# A helical minibinder against AdhR

The starting design was a 71-residue minibinder modelled against AdhR, a bacterial helix-turn-helix transcriptional regulator. All the complexes described here are models, and the binding outcomes drawn from them are predictions, not measurements.

Target sequence: MLEKKVKTKKNDENVDEVVYNRTPRYTVKDISEMTGLSKHTIRYYDNENLLPYVSRSDSNIRMFSDYDIAWLKTVNCLRYSGLTILQIKDYIKLCLQGDDTIIERAKIIFQQEKVLEDKMTELNTQLDVIRKKKEYYEKLIKEKGIDRWNPFNEIKNEGGCLTASEHKK

Starting binder: PTYTVEEALAILAEAEAADDGDGDDNNDPETNKLAYEFQGDDPDPERRARIFRFIESHLEEMFNPGASRRQ

Backbone model:
């Protein structure tokens, strides 16, 4: 018989506390099929203690619960967002200490947002450089021109400039 | 040993295909670590999309806890 759960009132932003079932039900294979993660990756997460409540059957096979799936989602989200294994371990450790660490956990997330924003800025700068080179070659191909910026052409004209007016662009 | 991305993905694909999910999970810790390290380097857009949909389900639950699940 399932007990009725007490829900928080809707006046708190309609947030119900999520209670995950902790009964072991899934093998590594089941989890891999559900998530798309490789079985080896899932084992690595557990071996590194990123899944704090994974149990073992009598035959020493890993058995996962819905609670473990919630941890997997969290770990994979952080990994996808670029956190290192050490940062993820620190985050999990803080989560296990309860609500007193919310501010400290949030700082980890805020720092990663800035890291990603800085990387996006750098990538855009790099893209702009290549786009200028692309535009140059599009023009060169369209006009069937001579590549004046290729050092190979300078080597071929060792005795001097064949066309003085075409230097220095 | 150092692997290119293509070498690592080939090793991992063979290991996953041979692995029925039974037995001692620690019997190849180097393969497990390799799988973790190269997860983000997989060029296959379908596998990347499956992993991202798994992440999306987490984000959706975080902002809509207790809402009906999408099918």
């Amino acid at each position: 018989m399932l007990e009725k759960k007490v829900k928080t009132k809707k006046n708190d932003e309609n947030v119900d506390e999520v209670v995950y079932n902790r009964t072991p039900r899934y093998t590594v294979k089941d989890i891999s099929e559900m998530t798309g993660l490789s079985k080896h990756t899932i084992r690595y997460y557990d071996n590194e203690n990123l899944l704090p409540y994974v149990s073992r059957s009598d035959s020493n096979i890993r058995m996962f619960s819905d609670y473990d799936i919630a941890w997997l989602k969290t770990v994979n989200c952080l990994r996808y967002s670029g956190l290192t294994i050490l940062q993820i371990k620190d985050y999990i450790k803080l989560c296990l200490q309860g609500d007193d660490t919310i501010i400290e956990r949030a700082k980890i997330i805020f720092q990663q947002e800035k890291v990603l924003e800085d990387k996006m800025t750098e990538l855009n700068t790099q893209l702009d450089v290549i786009r200028k080179k692309k535009e140059y070659y599009e023009k060169l191909i369209k006009e069937k021109g001579i590549d004046r910026w290729n050092p190979f052409n300078e080597i071929k004209n060792e005795g001097g400039c064949l066309t003085a007016s075409e230097h220095k662009k | 040993p150092t692997y290119t991305v293509e070498e690592a993905l080939a090793i991992l694909a063979e290991a996953e295909a041979a692995d029925d999910g039974d037995g001692d999970d620690n019997n190849d810790p180097e393969t497990n670590k390799l799988a973790y390290e190269f997860q983000g380097d997989d060029p296959d857009p379908e596998r990347r999309a499956r992993i991202f949909r798994f992440i999306e389900s987490h984000l959706e639950e975080m902002f809509n806890p207790g809402a009906s699940r999408r099918q």

The binder's first helix and the acidic loop after it faced target Lys39, His40, Arg43 and Arg62. Its second helix ran past target His40 and Tyr44 toward Arg79, while its third lay across target Thr35 to Leu37 and the helix spanning Leu72 to Tyr80. Each trial was compared with the baseline, the best design up to that point.

## Trial 1: E30A and H58Q

Carrying E30A and H58Q, the binder was predicted to be weaker than the baseline. Binder Glu30 had no stable partner, whereas His58, in the third helix, rested against target Lys73, Thr74 and Cys77. Losing that ring was a plausible cause, but the variant could not be placed reliably.

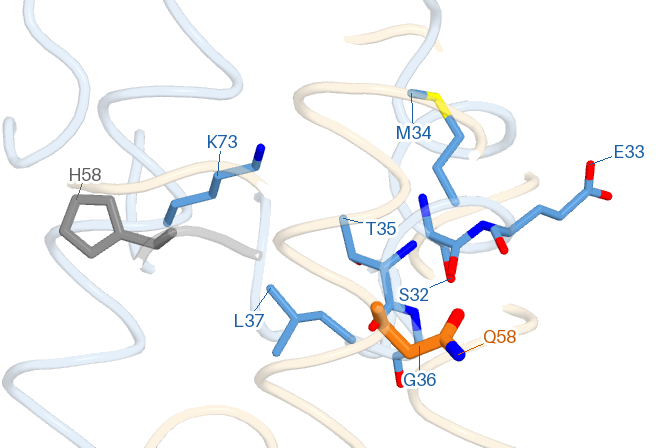
H58Q overlaid on the earlier pose near target Thr35 and Lys73, with the old side chain gray, the new one orange and target residues blue. Each close-up shows one of several predicted models, with close polar atoms joined by dashes; the description keeps to bonds found in a majority of the models.

## Trial 2: A35V and F54I

Relative to the baseline, A35V and F54I greatly weakened the predicted association. Binder Ala35 had sat against target His40, its backbone hydrogen-bonded to Thr41, and binder Phe54 had covered target Thr35, Leu72 and Lys73. No dependable pose emerged. Valine may have crowded a close approach, or isoleucine lacked the ring's reach.

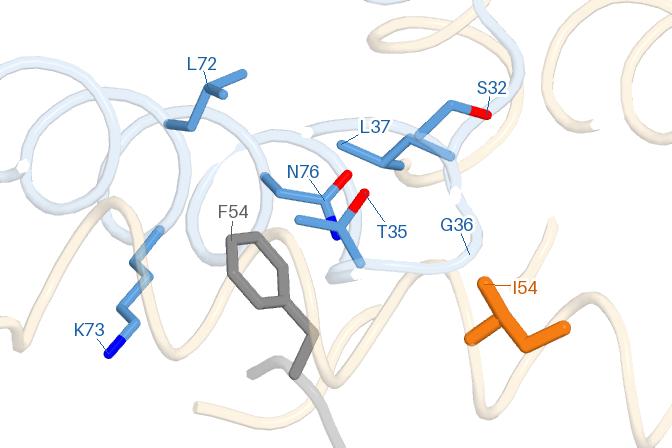
F54I overlaid on the earlier pose, with target Thr35, Leu72 and Lys73.

## Trial 3: E16Q and R50M

The sequence containing E16Q and R50M bound more loosely in prediction, and its placement was uncertain. Binder Glu16 had accepted hydrogen bonds from the backbone of target Lys39 and His40, and binder Arg50 had donated one to the backbone of target Glu33. Neutral glutamine is a weaker acceptor, and methionine's side chain cannot donate.

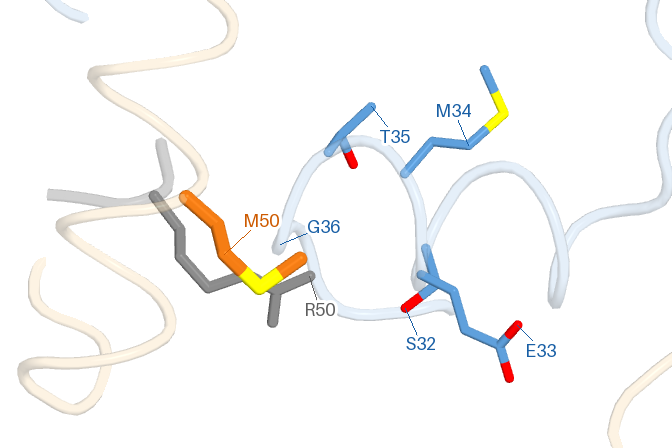
R50M beside target Glu33 and Gly36.

## Trial 4: A15L and K33Q

The A15L and K33Q variant was expected to bind about as tightly as the baseline and was not kept. Binder residue 15 only grazed target His40 either way, and Gln33 leaned on target Tyr44 as lysine had, suggesting that this contact needed no charge.

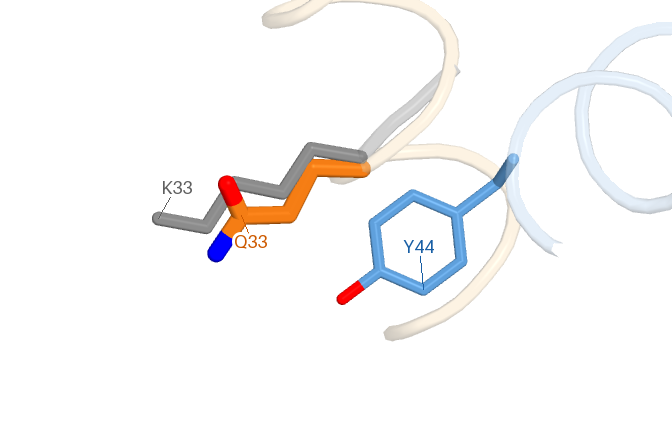
K33Q beside target Tyr44.

## Trial 5: E16Q, K33L and P65Y

With E16Q, K33L and P65Y, predicted affinity worsened, and no pose was well defined. Binder Pro65 had made no lasting contact, and Lys33 had touched target Tyr44. The recurrence of E16Q cast suspicion on the lost carboxylate without isolating it.

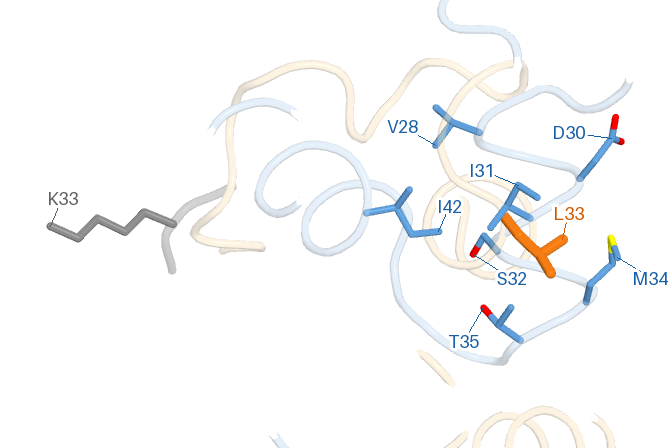
K33L overlaid on the earlier pose, with target Ile31, Met34 and Thr35.

## Trial 6: D19Q and Q39S

D19Q and Q39S together tended to worsen modelled binding. Binder Asp19, in the loop, had formed a salt bridge with target Arg43, and Gln39, in the second helix, a hydrogen bond with target Asn76. The pose became unreliable, perhaps because one mutation removed charge and the other reach.

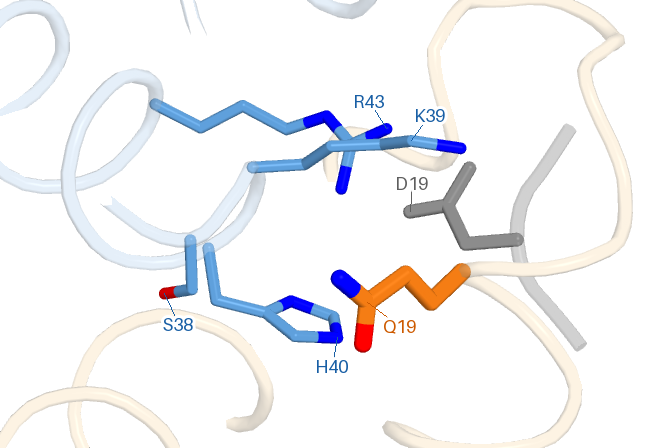
D19Q near target Lys39, His40 and Arg43.

## Trial 7: D19T, Y36F and H58G

Carrying D19T, Y36F and H58G, the binder was probably weaker, with no trustworthy placement. It gave up Asp19's charge, His58's ring and the hydroxyl of Tyr36, which had lain among target Tyr44, Tyr45, Arg79 and Ile85. Glycine can also destabilize a helix.

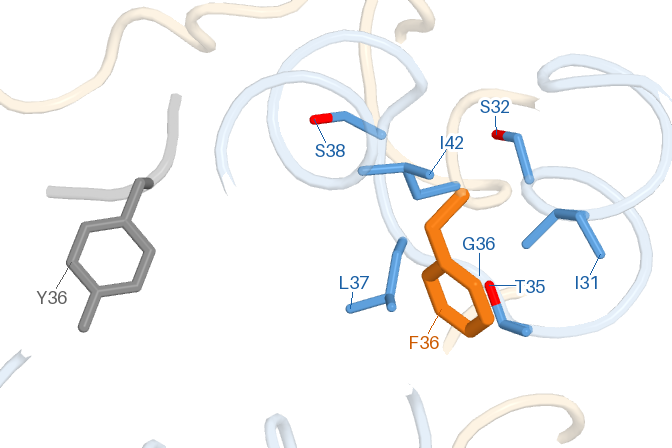
Y36F overlaid on the earlier pose, with target Thr35, Leu37 and Ile42.

## Trial 8: N27D, T31L and F52Q

Relative to the baseline, N27D, T31L and F52Q strengthened the predicted association. In the binder's loop, the previously unengaged residue 27 now formed salt bridges with target Arg56 and Arg62 and a hydrogen bond with Asn47. Binder Leu31 met target His40 as threonine had, while Gln52 relinquished phenylalanine's contact with target Tyr80. The new polar contacts may have helped, though no mutation was tested alone. All three entered the baseline.

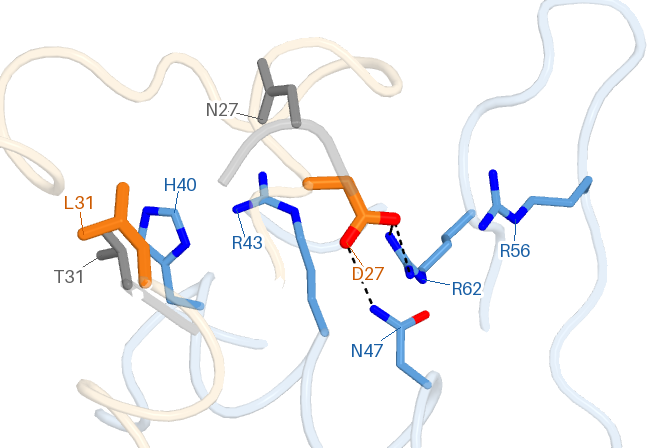
N27D and T31L with target His40, Asn47, Arg56 and Arg62.

## Trial 9: D24E, L31K and R47Y

The sequence containing D24E, L31K and R47Y was predicted to bind far more loosely. Binder Asp24 had hydrogen-bonded to target Asn60, Leu31 had touched target His40, and Arg47 had adjoined target Gly36. The models left the pose unresolved, although lysine may have suited the basic surroundings of target His40 poorly.

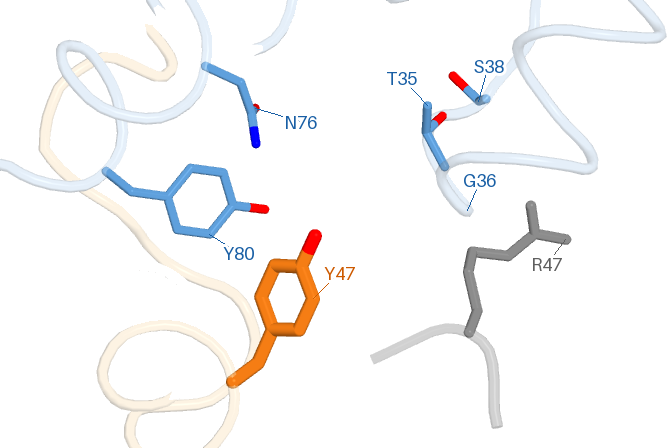
R47Y overlaid on the earlier pose, with target Thr35, Gly36 and Tyr80.

## Trial 10: Q39K and P65Y

The Q39K and P65Y variant was expected to bind much less tightly and found no convincing pose. Binder Gln39 had hydrogen-bonded to target Thr41 and Asn76, while Pro65 had no regular partner. Unlike an amide, lysine can only donate hydrogen bonds, and it would bring positive charge near target Arg79.

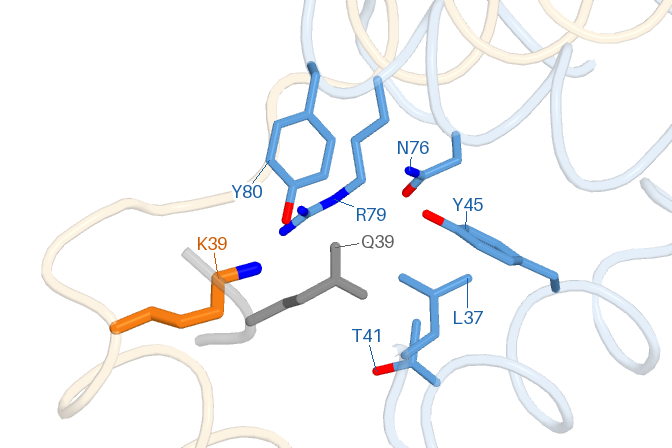
Q39K overlaid on the earlier pose, with target Thr41, Asn76 and Arg79.

## Trial 11: Q39T, D41E and H58L

With Q39T, D41E and H58L, predicted affinity fell. Binder Thr39 still bonded to target Thr41 but exchanged Asn76 for Arg79 and lost touch with Leu37. Binder Glu41 stayed unengaged, and Leu58 retained histidine's neighbours. Keeping similar partners apparently did not ensure an equally good fit.

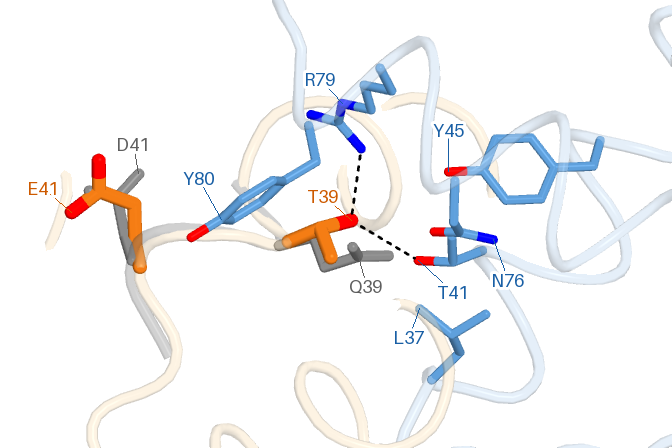
Q39T and D41E with target Thr41, Asn76 and Arg79.

## Trial 12: D24N and N26V

D24N and N26V tended to leave modelled binding alone and were not retained. The binder lost hydrogen bonds from residue 24 to target Asn60 and from the backbone of residue 26 to target Arg43. Its Asp25 gained one to the backbone of target Arg62, so the loop may have compensated.

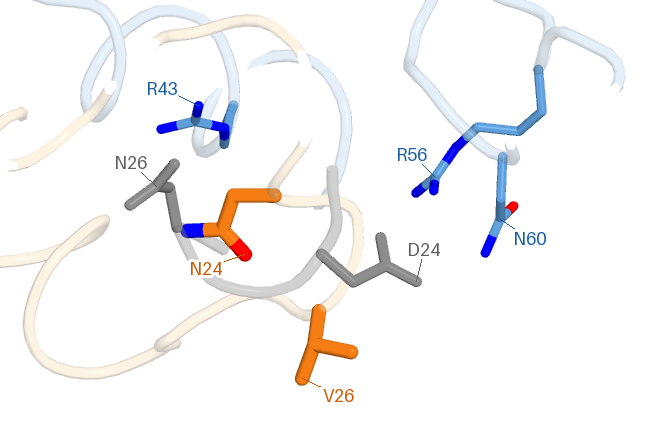
D24N and N26V near target Arg43, Arg56 and Asn60.

## Trial 13: N32S, Y36R and F54W

Carrying N32S, Y36R and F54W, the binder was probably far weaker and could not be positioned with confidence. Serine shortened binder residue 32, which had contacted target His40 and Tyr44. Arginine replaced the binder's ring beside target Arg79, risking repulsion, and tryptophan may have overfilled the site by target Leu72.

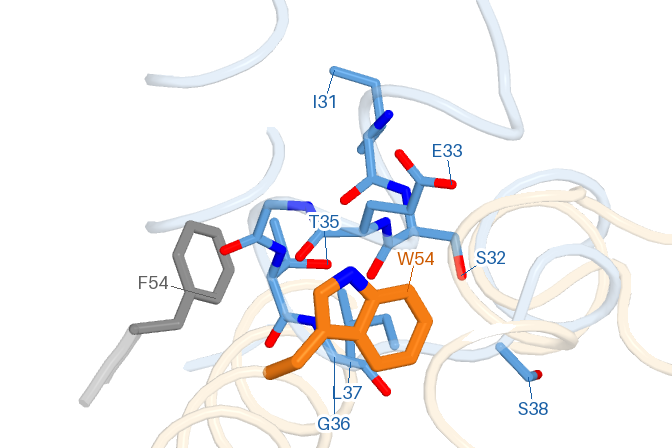
F54W overlaid on the earlier pose, with target Thr35, Gly36 and Leu37.

## Trial 14: A15G, D22S and N32Q

Relative to the baseline, A15G, D22S and N32Q sharply weakened the predicted association, leaving the pose in doubt. Binder Ala15 and Asp22 had only brushed the target. Lengthening Asn32 may have spoiled its fit against target His40 and Tyr44, although glycine could also have loosened the binder's first helix.

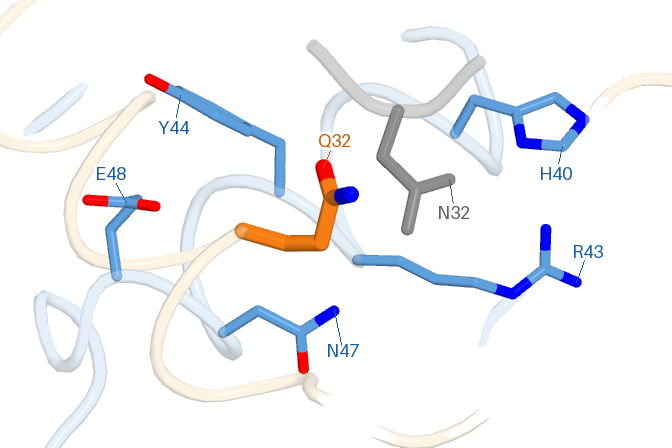
N32Q overlaid on the earlier pose, with target His40 and Tyr44.

## Trial 15: D19S and D27N

The sequence containing D19S and D27N bound more loosely in prediction. Binder Ser19 lost the salt bridge to target Arg43 and scarcely reached Lys39, and binder Asn27 held no persistent contact. Binder Glu16 also lost its salt bridge to target Lys39. A new one between binder Asp25 and target Arg62 apparently did not compensate.

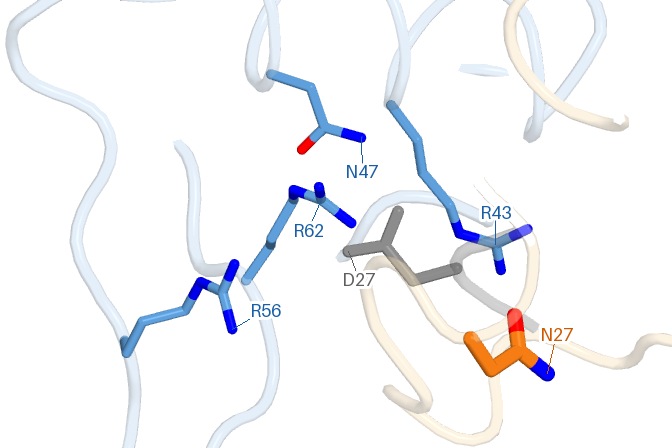
D27N near target Asn47, Arg56 and Arg62.

## Trial 16: L31W, A35V and H58N

The L31W, A35V and H58N variant was expected to bind far less tightly, and its placement was unsettled. Binder residues 31 and 35 both grew beside target His40, suggesting crowding, while residue 58 lost the ring that had met target Lys73 and Cys77.

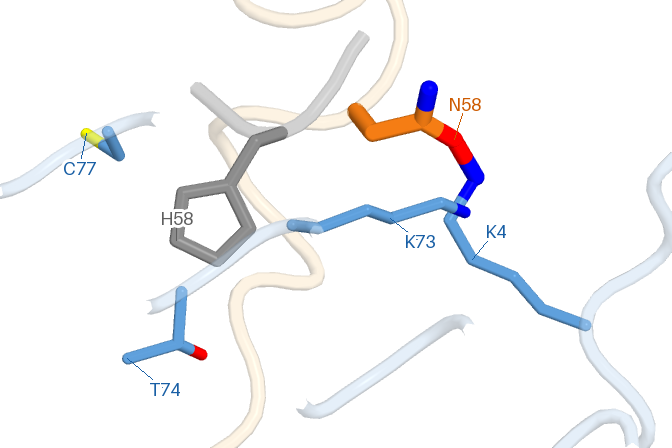
H58N with target Lys73, Thr74 and Cys77.

## Trial 17: E16M and N32L

With E16M and N32L, predicted affinity dropped steeply and no reliable pose remained. Methionine could not keep binder Glu16's salt bridge to target Lys39. Leucine resembles asparagine in shape but lacks its polarity, which may have mattered beside target His40 and Tyr44.

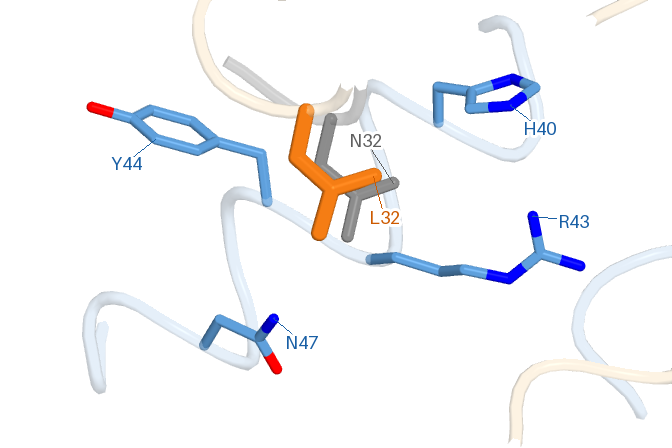
N32L beside target His40 and Tyr44.

## Trial 18: D27N and I51R

D27N and I51R together greatly improved modelled binding and entered the baseline. Binder Asn27 gave up its salt bridges but kept the hydrogen bond to target Asn47. Binder Arg51, in the third helix, preserved isoleucine's contacts with target Gly36 and Leu37 and its backbone bond to Thr35. Binder Glu16 gained hydrogen bonds to target His40.

These contacts did not readily explain so large a gain. D27N had also appeared in the unfavorable trial 15, which pointed toward I51R, but the accompanying D19S clouded that comparison.

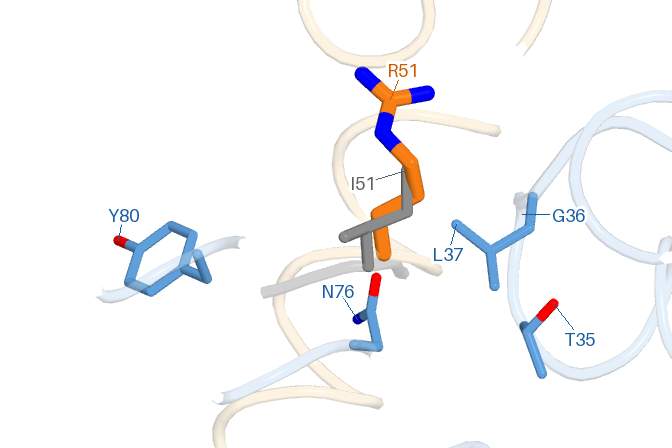
I51R with target Thr35, Gly36 and Leu37.

## Trial 19: D22E and R47E

Carrying D22E and R47E, the binder was predicted to be far weaker. Both positions touched the target only lightly before and after. Elsewhere, binder Glu16 lost its bond to the backbone of target His40, and binder Gln39 its bonds to target Ser38. The charge reversal may have acted indirectly, but the cause was unclear.

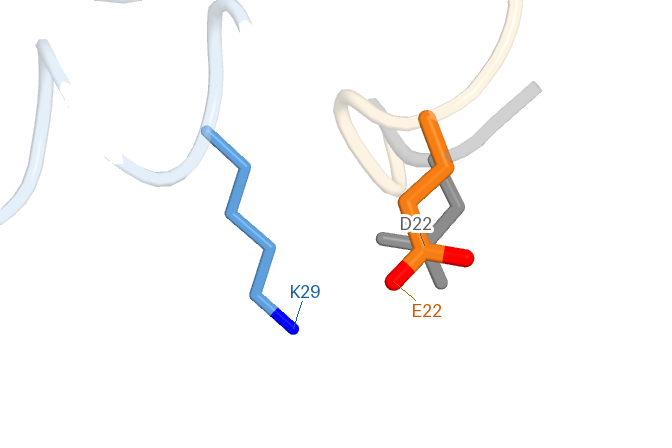
D22E near target Lys29.

## The final design

The best design came from trial 18 and was predicted to bind far better than the start, with a confidently modelled interface. It carried T31L, I51R and F52Q, residue 27 having returned to asparagine.

Final binder: PTYTVEEALAILAEAEAADDGDGDDNNDPELNKLAYEFQGDDPDPERRARRQRFIESHLEEMFNPGASRRQ

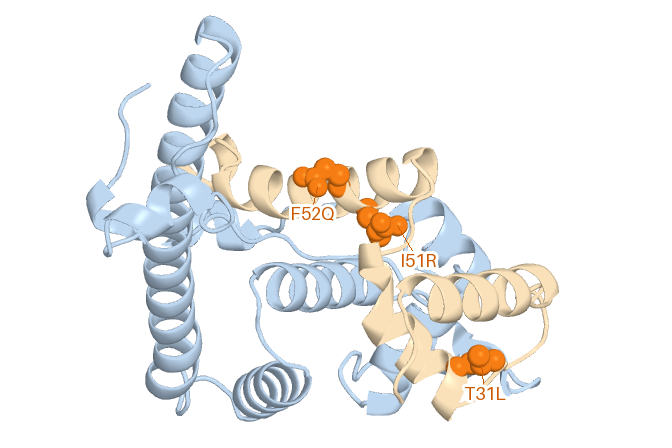
The final complex, with the target pale blue, the binder pale orange and side chains that differ from the start as orange spheres.

## What AdhR wants from a binder

Because mutations came in groups, each preference is an inference. The predictions favor carboxylates at binder positions 16 and 19, facing target Ser38 to His40 and Arg43. In the binder's second helix, they favor Asn32 and a small Ala35 against target His40, aromatic Tyr36 by target Tyr44 and Arg79, and the amide of Gln39 bonding to target Ser38 and Thr41. In its third helix, they favor Phe54 and His58 along target Leu72 to Cys77, with Ile55, never varied, alongside. Leu31, Arg51 and Gln52 belonged to the most favored combination, while salt bridges from residue 27 were dispensable.

The predictions argue against neutralizing binder residues 16 and 19, enlarging Ala35, placing positive charge at 31, 36 or 39, and replacing Asn32, Phe54 or His58. Even the lightly engaged Arg47 appears best retained.